Target, the PRC barrel domain of ribosome maturation factor RimM from Mesorhizobium japonicum: EDEFYHADLVGLEVRDDTGTALGKVVAVHNFGGGDILDVTLAGRKGVLIPFTQAAVPDVSVAEGFVRVDPVAAG

Starting antibody Fv: VH: EVQLVQSGAEVKKPGSSVKVSCKASGGIFRRYTISWVRQAPGQGLEWMGAIEVIYGTTNYAQKFQGRVTITADESTSTAYMELSSLRSEDTAVYYCARQGHSRGSGNYWGQGTLVTVSS VL: NFMLTQPHSVSESPGKTVTISCTRSSGSGKLVNLQWYQQRPGSAPTTVIYEFSRRPSGVPDRFSGSIDSSSNSASLTISGLKTEDEADYYCQSIDLSAPSNIFGGGTKLTVL

Predicted starting complex, target first:
């Protein structure tokens, strides 16, 4: 249902809840508990965001972005 | 339908190594992360590590770092877990699992492989 | 790594409702990507809940999951208990800092 290839997620723009561009998805990891986005965020590298509906409520490969919820992303 | 079929039970001596296989069918193997979890008799589940098949990237629980090696062979759709320097407390059922990915369905588990370490 | 604490055992009568808790130990992090597994004696675990509250196909809707952010805990609720629900139940979450997976200690559910 919400299943995405890792290659389609790498390079997507990361946006906050207002639509402001904050960074990009650099890689996707999975340590055996689900996908985790490795993002640049507000100039910081290596930010890990669990790829869940709560932490990443919007994903649009076609429009080239993911939207993160900073509270749920933790 | 995804199925994970593991190799059969093994009896090992202390100090030796064991290599358990986990053959996946259904789906696209290189898209999987294969996790290994063990369960000692009467005990709970203990995560050992995982491999992201497409990248070959491994992560191991600190307890097993240096003793466990997890690999995958795309040509046979098979993951392996090798545990070295076996001790009696390594007696357990060893499970492979295709761990849940984001936003999709949950995990699929293999049937388990009993490894008995006895002197 | 953090610990996930579950009650050692719970019991309830057929037809009733039981709730099993899973609490993350002290520390600054929140529970992330929590899953629940059912393991019947002699069998491999099966997933009954993923992403805190989602059910895999084939899992009855009498299994539900919830989160209590104030206590940094999650719960598995099983309503309309059946004798076949008698099993061990494990929660699992991710430690993003390690990184690693953490399992709870397990809860033995007795239906009597």
């Amino acid at each position: 249902e919400d299943e995405f290839y890792h290659a389609d997620l790498v390079g997507l723009e990361v946006r906050d809840d207002t639509g402001t561009a904050l960074g990009k998805v650099v890689a996707v990891h999975n340590f055996g508990g689900g996908d985790i986005l490795d993002v640049t965020l507000a100039g910081r590298k290596g930010v890990l965001i669990p790829f869940t509906q709560a932490a990443v409520p919007d994903v649009s490969v076609a429009e080239g972005f993911v939207r993160v919820d900073p509270v749920a992303a933790g | 339908e995804v199925q994970l079929v593991q190799s059969g039970a093994e009896v090992k001596k202390p100090g030796s190594s064991v290599k358990v296989s986990c053959k996946a069918s259904g789906g696209i193997f290189r898209r999987y992360t294969i996790s290994w979890v063990r369960q000692a008799p009467g005990q709970g589940l203990e995560w050992m590590g995982a491999i992201e098949v497409i990248y070959g990237t491994t992560n191991y629980a600190q307890k097993f770092q240096g003793r466990v090696t997890i690999t995958a062979d795309e040509s046979t759709s098979t993951a392996y877990m090798e545990l070295s320097s076996l001790r009696s407390e390594d007696t357990a059922v060893y499970y492979c699992a295709r761990q849940g990915h984001s936003r999709g369905s949950g995990n699929y588990w293999g049937q388990g492989t009993l490894v008995t370490v006895s002197s | 790594n953090f610990m996930l604490t579950q009650p050692h055992s719970v019991s309830e009568s057929p037809g009733k409702t039981v709730t099993i808790s899973c609490t993350r130990s002290s520390g600054s992090g929140k529970l992330v990507n929590l899953q629940w597994y059912q393991q019947r004696p002699g069998s491999a675990p099966t997933t009954v809940i993923y992403e805190f509250s989602r059910r895999p196909s084939g899992v009855p809707d009498r299994f539900s999951g919830s989160i209590d952010s104030s206590s940094n805990s999650a719960s598995l609720t099983i309503s309309g208990l059946k004798t076949e629900d008698e099993a061990d139940y494990y929660c699992q979450s991710i430690d993003l800092s390690a990184p690693s997976n953490i399992f709870g200690g397990g809860t033995k559910l007795t239906v009597l």

The site centred on a target loop running from Asn30 to Asp35, in which Phe31 is followed by three glycines whose lack of side chains leaves the backbone accessible. Target Ile36, Leu48 and Pro50 offered a hydrophobic strand surface. The acidic N-terminal stretch and the loop from Phe51 to Gln53 made up most of the rest.

Binder residues are marked HC (heavy chain) or LC (light chain) and numbered sequentially along each chain. In the starting design, CDR-H1 and CDR-H2 met target Tyr5, His29 and Asn30, while CDR-H3 reached the N-terminus and the Phe51 loop. The LC covered target Phe31, Gly33, Ile36, Pro50 and Gln53.

All structures were predicted, and each change was judged by how the modelled interface scored, not by measurement. Every trial was built on and compared with the best design so far, called the reference.

## Trial 1: CDR-H2 and L1

The substitutions were HC E52I/LC N33Y. HC Glu52 had rested against target His29 and Asn30 and hydrogen-bonded to the Asn30 backbone, while LC Asn33 had bonded to the backbone of target Gly33.

Predicted binding was essentially unchanged, so the starting design remained the reference. HC Ile52 kept the packing without the hydrogen bond. LC Tyr33 kept its bond and lay against target Gly33 and Thr52. Elsewhere, HC Trp47 engaged target Phe31 and HC Tyr55 reached target His6. These gains may have offset the lost bond.

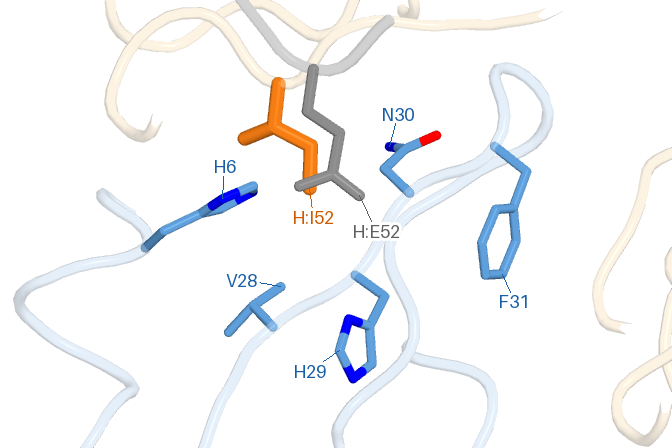
HC E52I near target His29, Asn30 and Phe31, with the old side chain gray, the new one orange and target residues blue. In every panel, a dashed line is a polar contact in that particular model; the discussion ignores those that don't recur across predictions.

## Trial 2: CDR-H1 and L3

HC R31H/LC L96W/LC P99S replaced residues that had touched target Tyr5, Ile36 and Phe31, respectively.

The variant ranked about level with the reference and was not kept. HC His31 still met target Tyr5 and LC Ser99 still met target Phe31, while LC Trp96 lay on target Leu48 instead of Ile36. Packing was preserved or traded, which probably explained the tie.

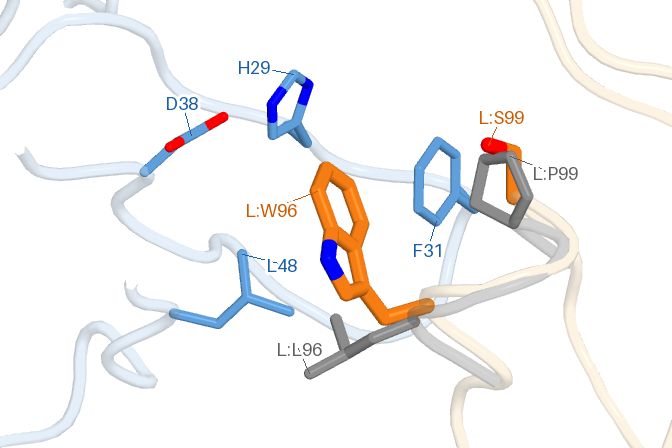
LC L96W/LC P99S near target Phe31 and Leu48, with the old binder overlaid on the new pose.

## Trial 3: CDR-H2 and L3

HC E52H/LC N101I altered two partners of the central loop. HC Glu52 had hydrogen-bonded to the backbone of target Asn30, and LC Asn101 to that of target Phe31.

This design scored below the reference. It could not be placed reliably on the target, so its contacts were unknown. An isoleucine side chain cannot hydrogen-bond, and histidine differs from glutamate in shape and charge, so either substitution could have disturbed the fit.

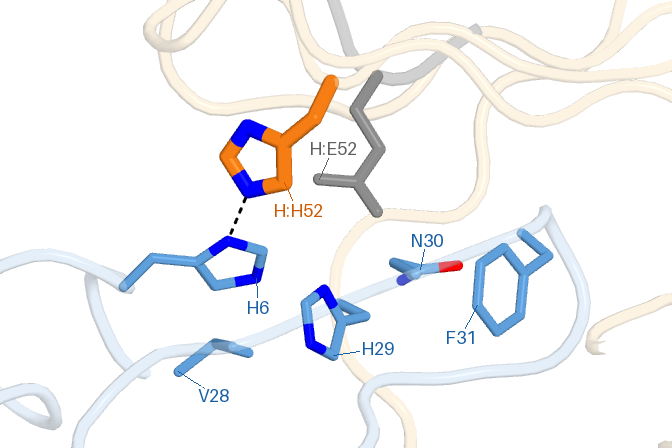
HC E52H beside target His29, Asn30 and Phe31.

## Trial 4: CDR-H1 and H3

Next came HC T33L/S102I/R103N. HC Thr33 had contacted target Asn30, and HC Ser102 had grazed target Asp2, Asp35 and Phe51. HC Arg103 had formed a salt bridge with target Asp2, lain along Phe51 to Gln53 and bonded to the Val56 backbone.

Predicted binding was reduced, and no dependable pose emerged. Asparagine lacks arginine's reach and charge, a plausible cost beside the acidic N-terminus, though the two bulkier hydrophobic residues may also have contributed.

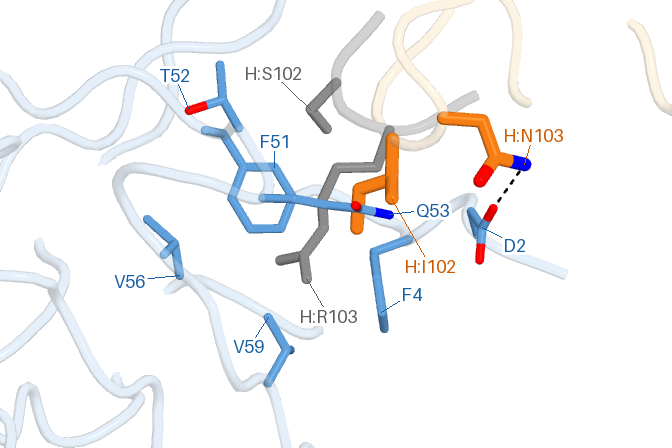
HC S102I/R103N with target Asp2, Phe51, Thr52, Gln53 and Val56.

## Trial 5: CDR-H3 and L3

This trial combined HC H101F/LC I94L/LC P99K. HC His101 had hydrogen-bonded to target Glu3, LC Ile94 had touched target Gly33, and LC Pro99 had sat against target Phe31.

The variant ranked higher and became the reference, carrying all three substitutions forward. HC Phe101 packed against target His6, LC Leu94 reached target Ile36, and LC Lys99 kept the contact with target Phe31. Pairing ring with ring and one aliphatic side chain with another may have helped, but no substitution was tested alone.

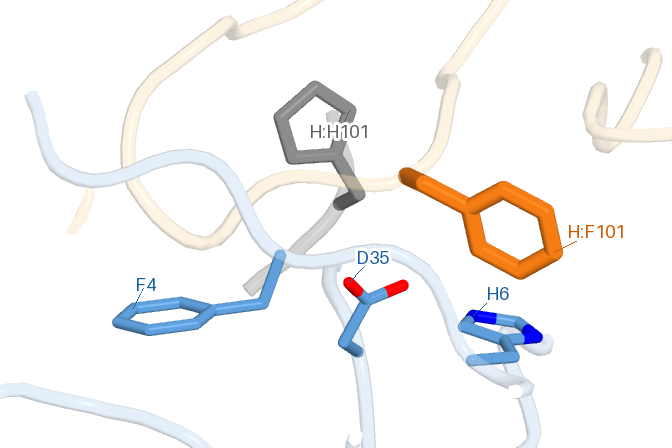
HC H101F near target Phe4, His6 and Asp35, with the old binder overlaid on the new pose.

## Trial 6: CDR-H1, H3 and L3

The substitutions were HC T33H/HC Q99T/LC K99S. In the new reference, HC Thr33 had packed against target Asn30 and bonded to its backbone. HC Gln99 had touched target Asn30 and Gly34, and LC Lys99 target Phe31.

The design scored far below the reference, with no trustworthy placement. Serine at LC 99 had been tolerated in trial 2, so the likelier cause lay in the HC changes, which reshaped two neighbours of target Asn30 at once.

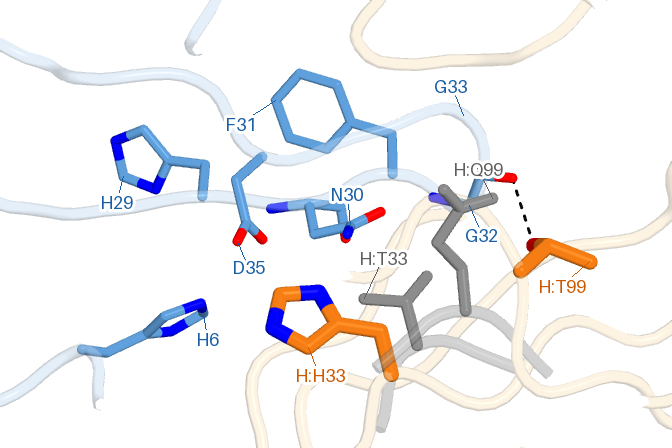
HC T33H/Q99T around target Asn30, Phe31, Gly32 and Gly33.

## Trial 7: CDR-H1 and L3

HC R31I/LC L96G replaced the arginine resting on target Tyr5 and the leucine spanning target Ile36 and Leu48.

This variant was predicted to bind much more weakly, and its pose was too uncertain to interpret. Glycine leaves no side chain to cover the hydrophobic strand surface, and branched isoleucine may suit a tyrosine ring less than the flat groups of arginine or histidine. The two effects could not be separated.

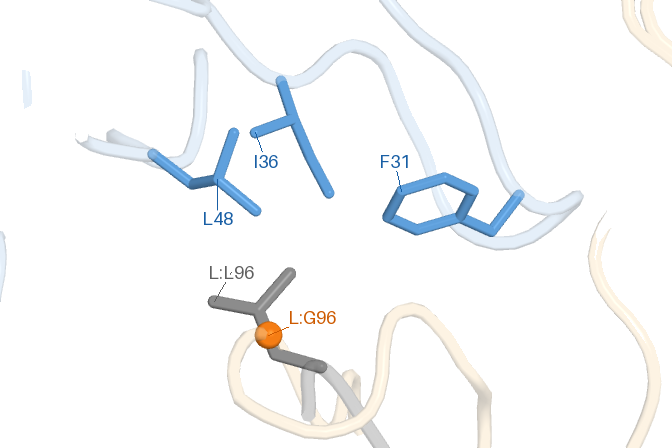
LC L96G facing target Phe31, Ile36 and Leu48.

## Trial 8: CDR-H3 and L3

The next pair was HC S102G/LC L94N. HC Ser102 had hydrogen-bonded to the backbone of target Asp2 and, through its own backbone, to target Asp35. LC Leu94 had lain against target Ile36.

The design ranked lower than the reference. HC Gly102 kept only the Asp35 bond, and neighbouring HC Arg103 lost its bond to the target Thr52 backbone. LC Asn94 touched target Gly33 instead of Ile36. The decline plausibly reflected a looser CDR-H3, less hydrophobic packing, or both.

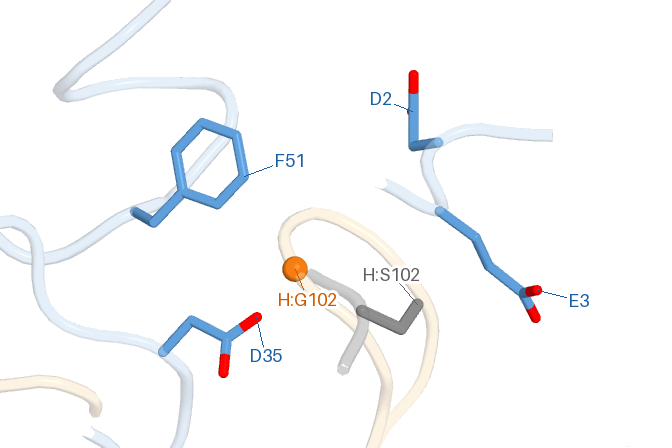
HC S102G among target Asp2, Glu3, Asp35 and Phe51.

## Trial 9: CDR-H2 and H3

This trial made HC E52I/F101H. HC Glu52 had packed along target His29 to Phe31, hydrogen-bonding to His29 and the Asn30 backbone. HC Phe101 had rested on target His6.

Predicted binding was reduced. HC Ile52 only skimmed target His6 and Asn30, HC His101 lay against target Glu3, and HC Arg103 lost its bond to target Thr52. New contacts with target Phe31, Gly33 and Gly34 appeared elsewhere. Losing the glutamate's interactions may have mattered more than in trial 1, where isoleucine had kept its packing and LC Tyr33 had added more.

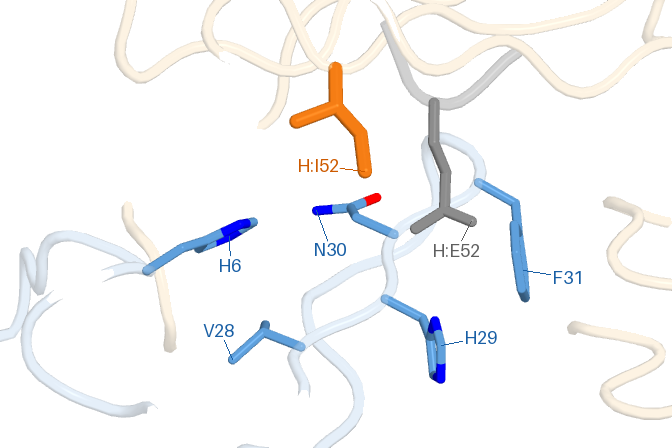
HC E52I with target His6, His29, Asn30 and Phe31.

## Trial 10: CDR-H2, H3 and L2

HC E52D/HC F101L/LC R54Q changed the glutamate along target His29 to Phe31, the phenylalanine on target His6 and the arginine against target Gln53.

The variant ranked worse than the reference. HC Asp52 and HC Leu101 made only glancing contacts, and LC Gln54 made no lasting one. Aspartate keeps the charge but is one carbon shorter, suggesting that charge alone could not sustain the hydrogen bonds at HC 52.

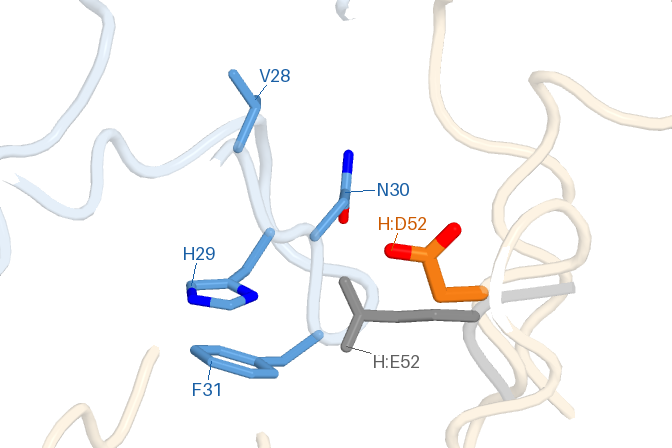
HC E52D beside target Val28, His29, Asn30 and Phe31.

## Trial 11: CDR-H3, L1 and L3

The substitutions were HC R103K/LC N33F/LC L96G. HC Arg103 had paired with target Asp2, packed along Phe51 to Gln53 and bonded to the Thr52 and Val56 backbones. LC Asn33 had bonded to the target Gly33 backbone, and LC Leu96 had covered target Ile36 and Leu48.

Predicted binding was sharply reduced. HC Lys103 retained only target Phe51, LC Gly96 scarcely reached target Leu48, and LC Arg54 left target Gln53. LC Phe33 spread over target Gly33 to Ile36, Pro50 and Thr52, without a hydrogen bond. That broad contact apparently could not offset the losses, and lysine's charge did not reproduce the network made by arginine's guanidinium group.

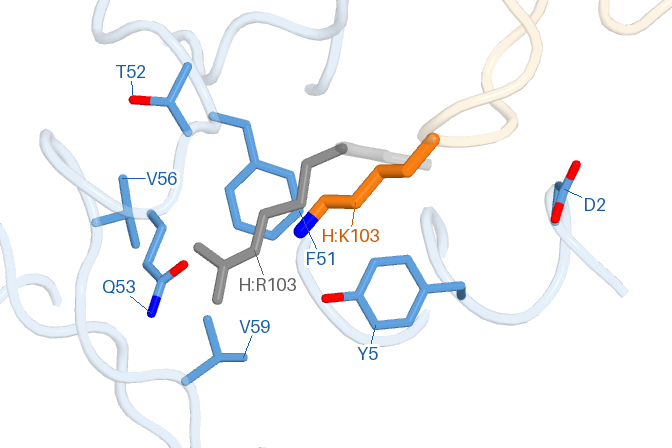
HC R103K near target Asp2, Phe51, Thr52 and Val56.

## Trial 12: CDR-H1, L2 and L3

HC R31I/LC R54N/LC N101K replaced the arginines on target Tyr5 and Gln53, along with the asparagine bonded to the target Phe31 backbone.

The design ranked far lower, and its position on the target was unresolved. Both replacements of LC Asn101 had now accompanied a decline, consistent with a need for a short polar group there. However, HC R31I had also been part of the large drop in trial 7.

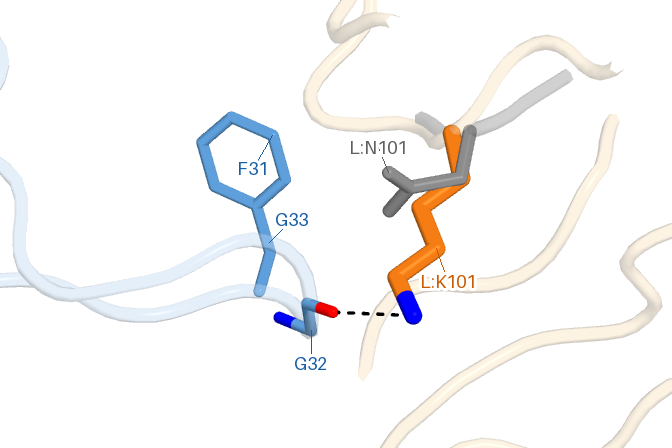
LC N101K beside target Phe31, Gly32 and Gly33.

## Trial 13: CDR-H3 and L2

This trial paired HC G100A/LC R54Q. HC Gly100 had lightly brushed target Asn30 and Asp35, and LC Arg54 had leaned on target Gln53.

The variant scored about the same, and the reference was retained. HC Ala100 stayed in marginal contact with target Asn30, while LC Gln54 again had no stable partner. The Gln53 contact therefore looked dispensable, pointing to the HC substitutions as the likelier cause in trial 10.

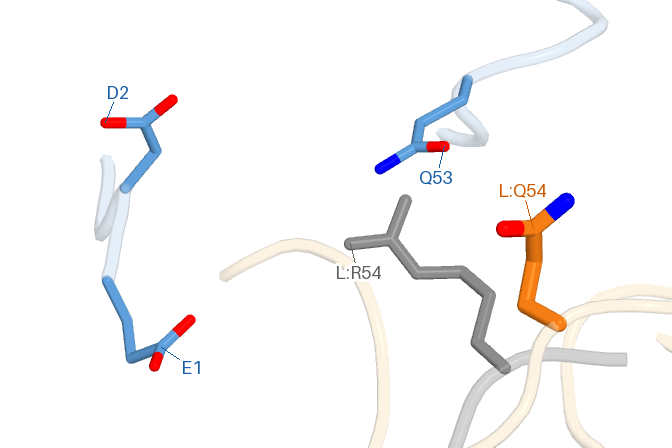
LC R54Q with target Glu1, Asp2 and Gln53.

## Trial 14: CDR-H2 and H3

The substitutions were HC A50F/F101H. HC Ala50 had only just reached target Phe31, and HC Phe101 had packed against target His6.

Predicted binding was greatly improved, and this design became the reference. HC Phe50 packed against target Phe31, while HC His101 touched target Asp2 and hydrogen-bonded to Asp35. HC Tyr55 met target His29, and HC Gly100 and Ser102 gained bonds to the backbones of target Gly34 and Asp35, respectively. HC Arg103 gave up its salt bridge and its packing on target Thr52, and LC Asn33 lost its bond to target Gly33.

The new ring probably filled space beside target Phe31, with CDR-H3 settling closer to the loop. HC F101H had accompanied a decline in trial 9, so its value may depend on its neighbours, and neither substitution was isolated.

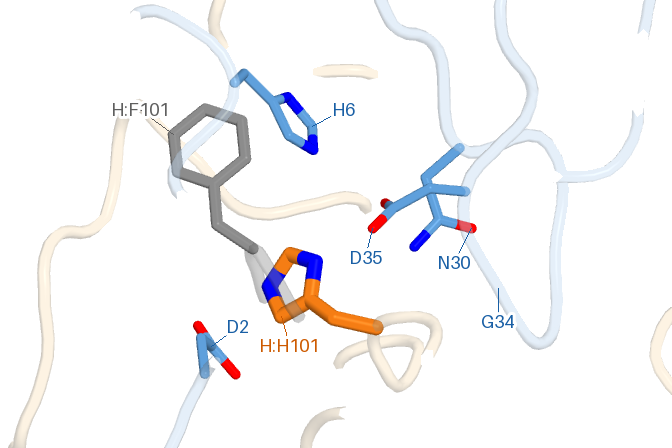
HC F101H near target Asp2, His6 and Asp35, with the old binder overlaid on the new pose.

## Trial 15: CDR-H2 and H3

This trial made HC F50A/E52M/S102G. HC Phe50 had rested on target Phe31, HC Glu52 had bonded to target His29 and Asn30, and HC Ser102 had packed and bonded with target Asp35 and Phe51.

The variant scored far below the reference, and its pose shifted. HC Ala50 and Gly102 made only faint contacts, while HC Met52 lay on target His29 and Asn30 without hydrogen bonds. HC Thr33 and Tyr55 lost their bonds to the target backbone. HC Arg103 regained its salt bridge with target Asp2, suggesting that this charge pair mattered less than the fit around the central loop.

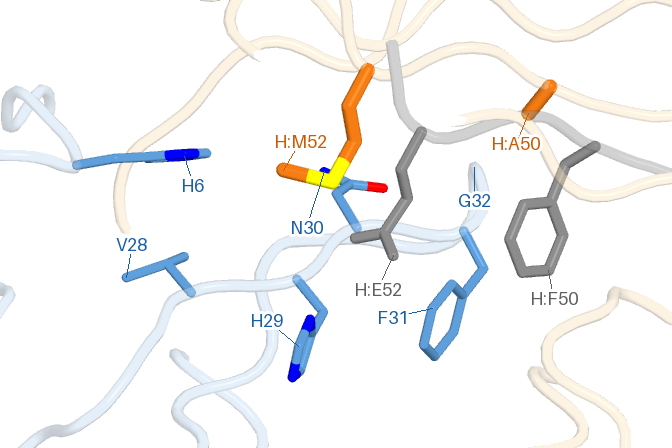
HC F50A/E52M around target His29, Asn30, Phe31 and Gly32.

## Final design and target preferences

The best design came from trial 14: VH: EVQLVQSGAEVKKPGSSVKVSCKASGGIFRRYTISWVRQAPGQGLEWMGFIEVIYGTTNYAQKFQGRVTITADESTSTAYMELSSLRSEDTAVYYCARQGHSRGSGNYWGQGTLVTVSS VL: NFMLTQPHSVSESPGKTVTISCTRSSGSGKLVNLQWYQQRPGSAPTTVIYEFSRRPSGVPDRFSGSIDSSSNSASLTISGLKTEDEADYYCQSLDLSAKSNIFGGGTKLTVL

It ranked far better than the start, with moderate confidence in its predicted interface. The net changes were HC A50F/LC I94L/LC P99K, since HC 101 had returned to histidine.

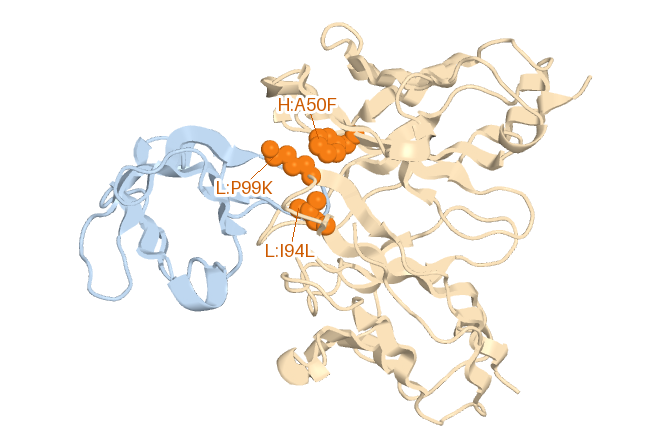
The final complex, with the target pale blue, the binder pale orange and side chains that differ from the start as orange spheres.

Substitutions always came in groups, so the preferences at single positions are inferences. The predictions favored enclosing target Phe31 and covering Ile36, Leu48 and Pro50, with an aromatic ring at HC 50, leucine at LC 94 and a sizeable hydrophobic residue at LC 96.

Around that core they favored polar side chains able to reach the target backbone: HC Thr33, HC Glu52, LC Asn33 and LC Asn101. In CDR-H3, HC Gln99 and Gly100 bonded to the glycine-rich loop, HC His101 and Ser102 held target Asp35, and HC Arg103 reached the backbones of target Thr52 and Val56. LC 54 and LC 99 appeared more permissive.

The predictions disfavored combinations that put glycine at LC 96 or HC 102, placed isoleucine at HC 31, enlarged HC Thr33, or replaced HC Arg103 or LC Asn101. Designs that gave up HC Glu52 and its hydrogen bonding at best held level.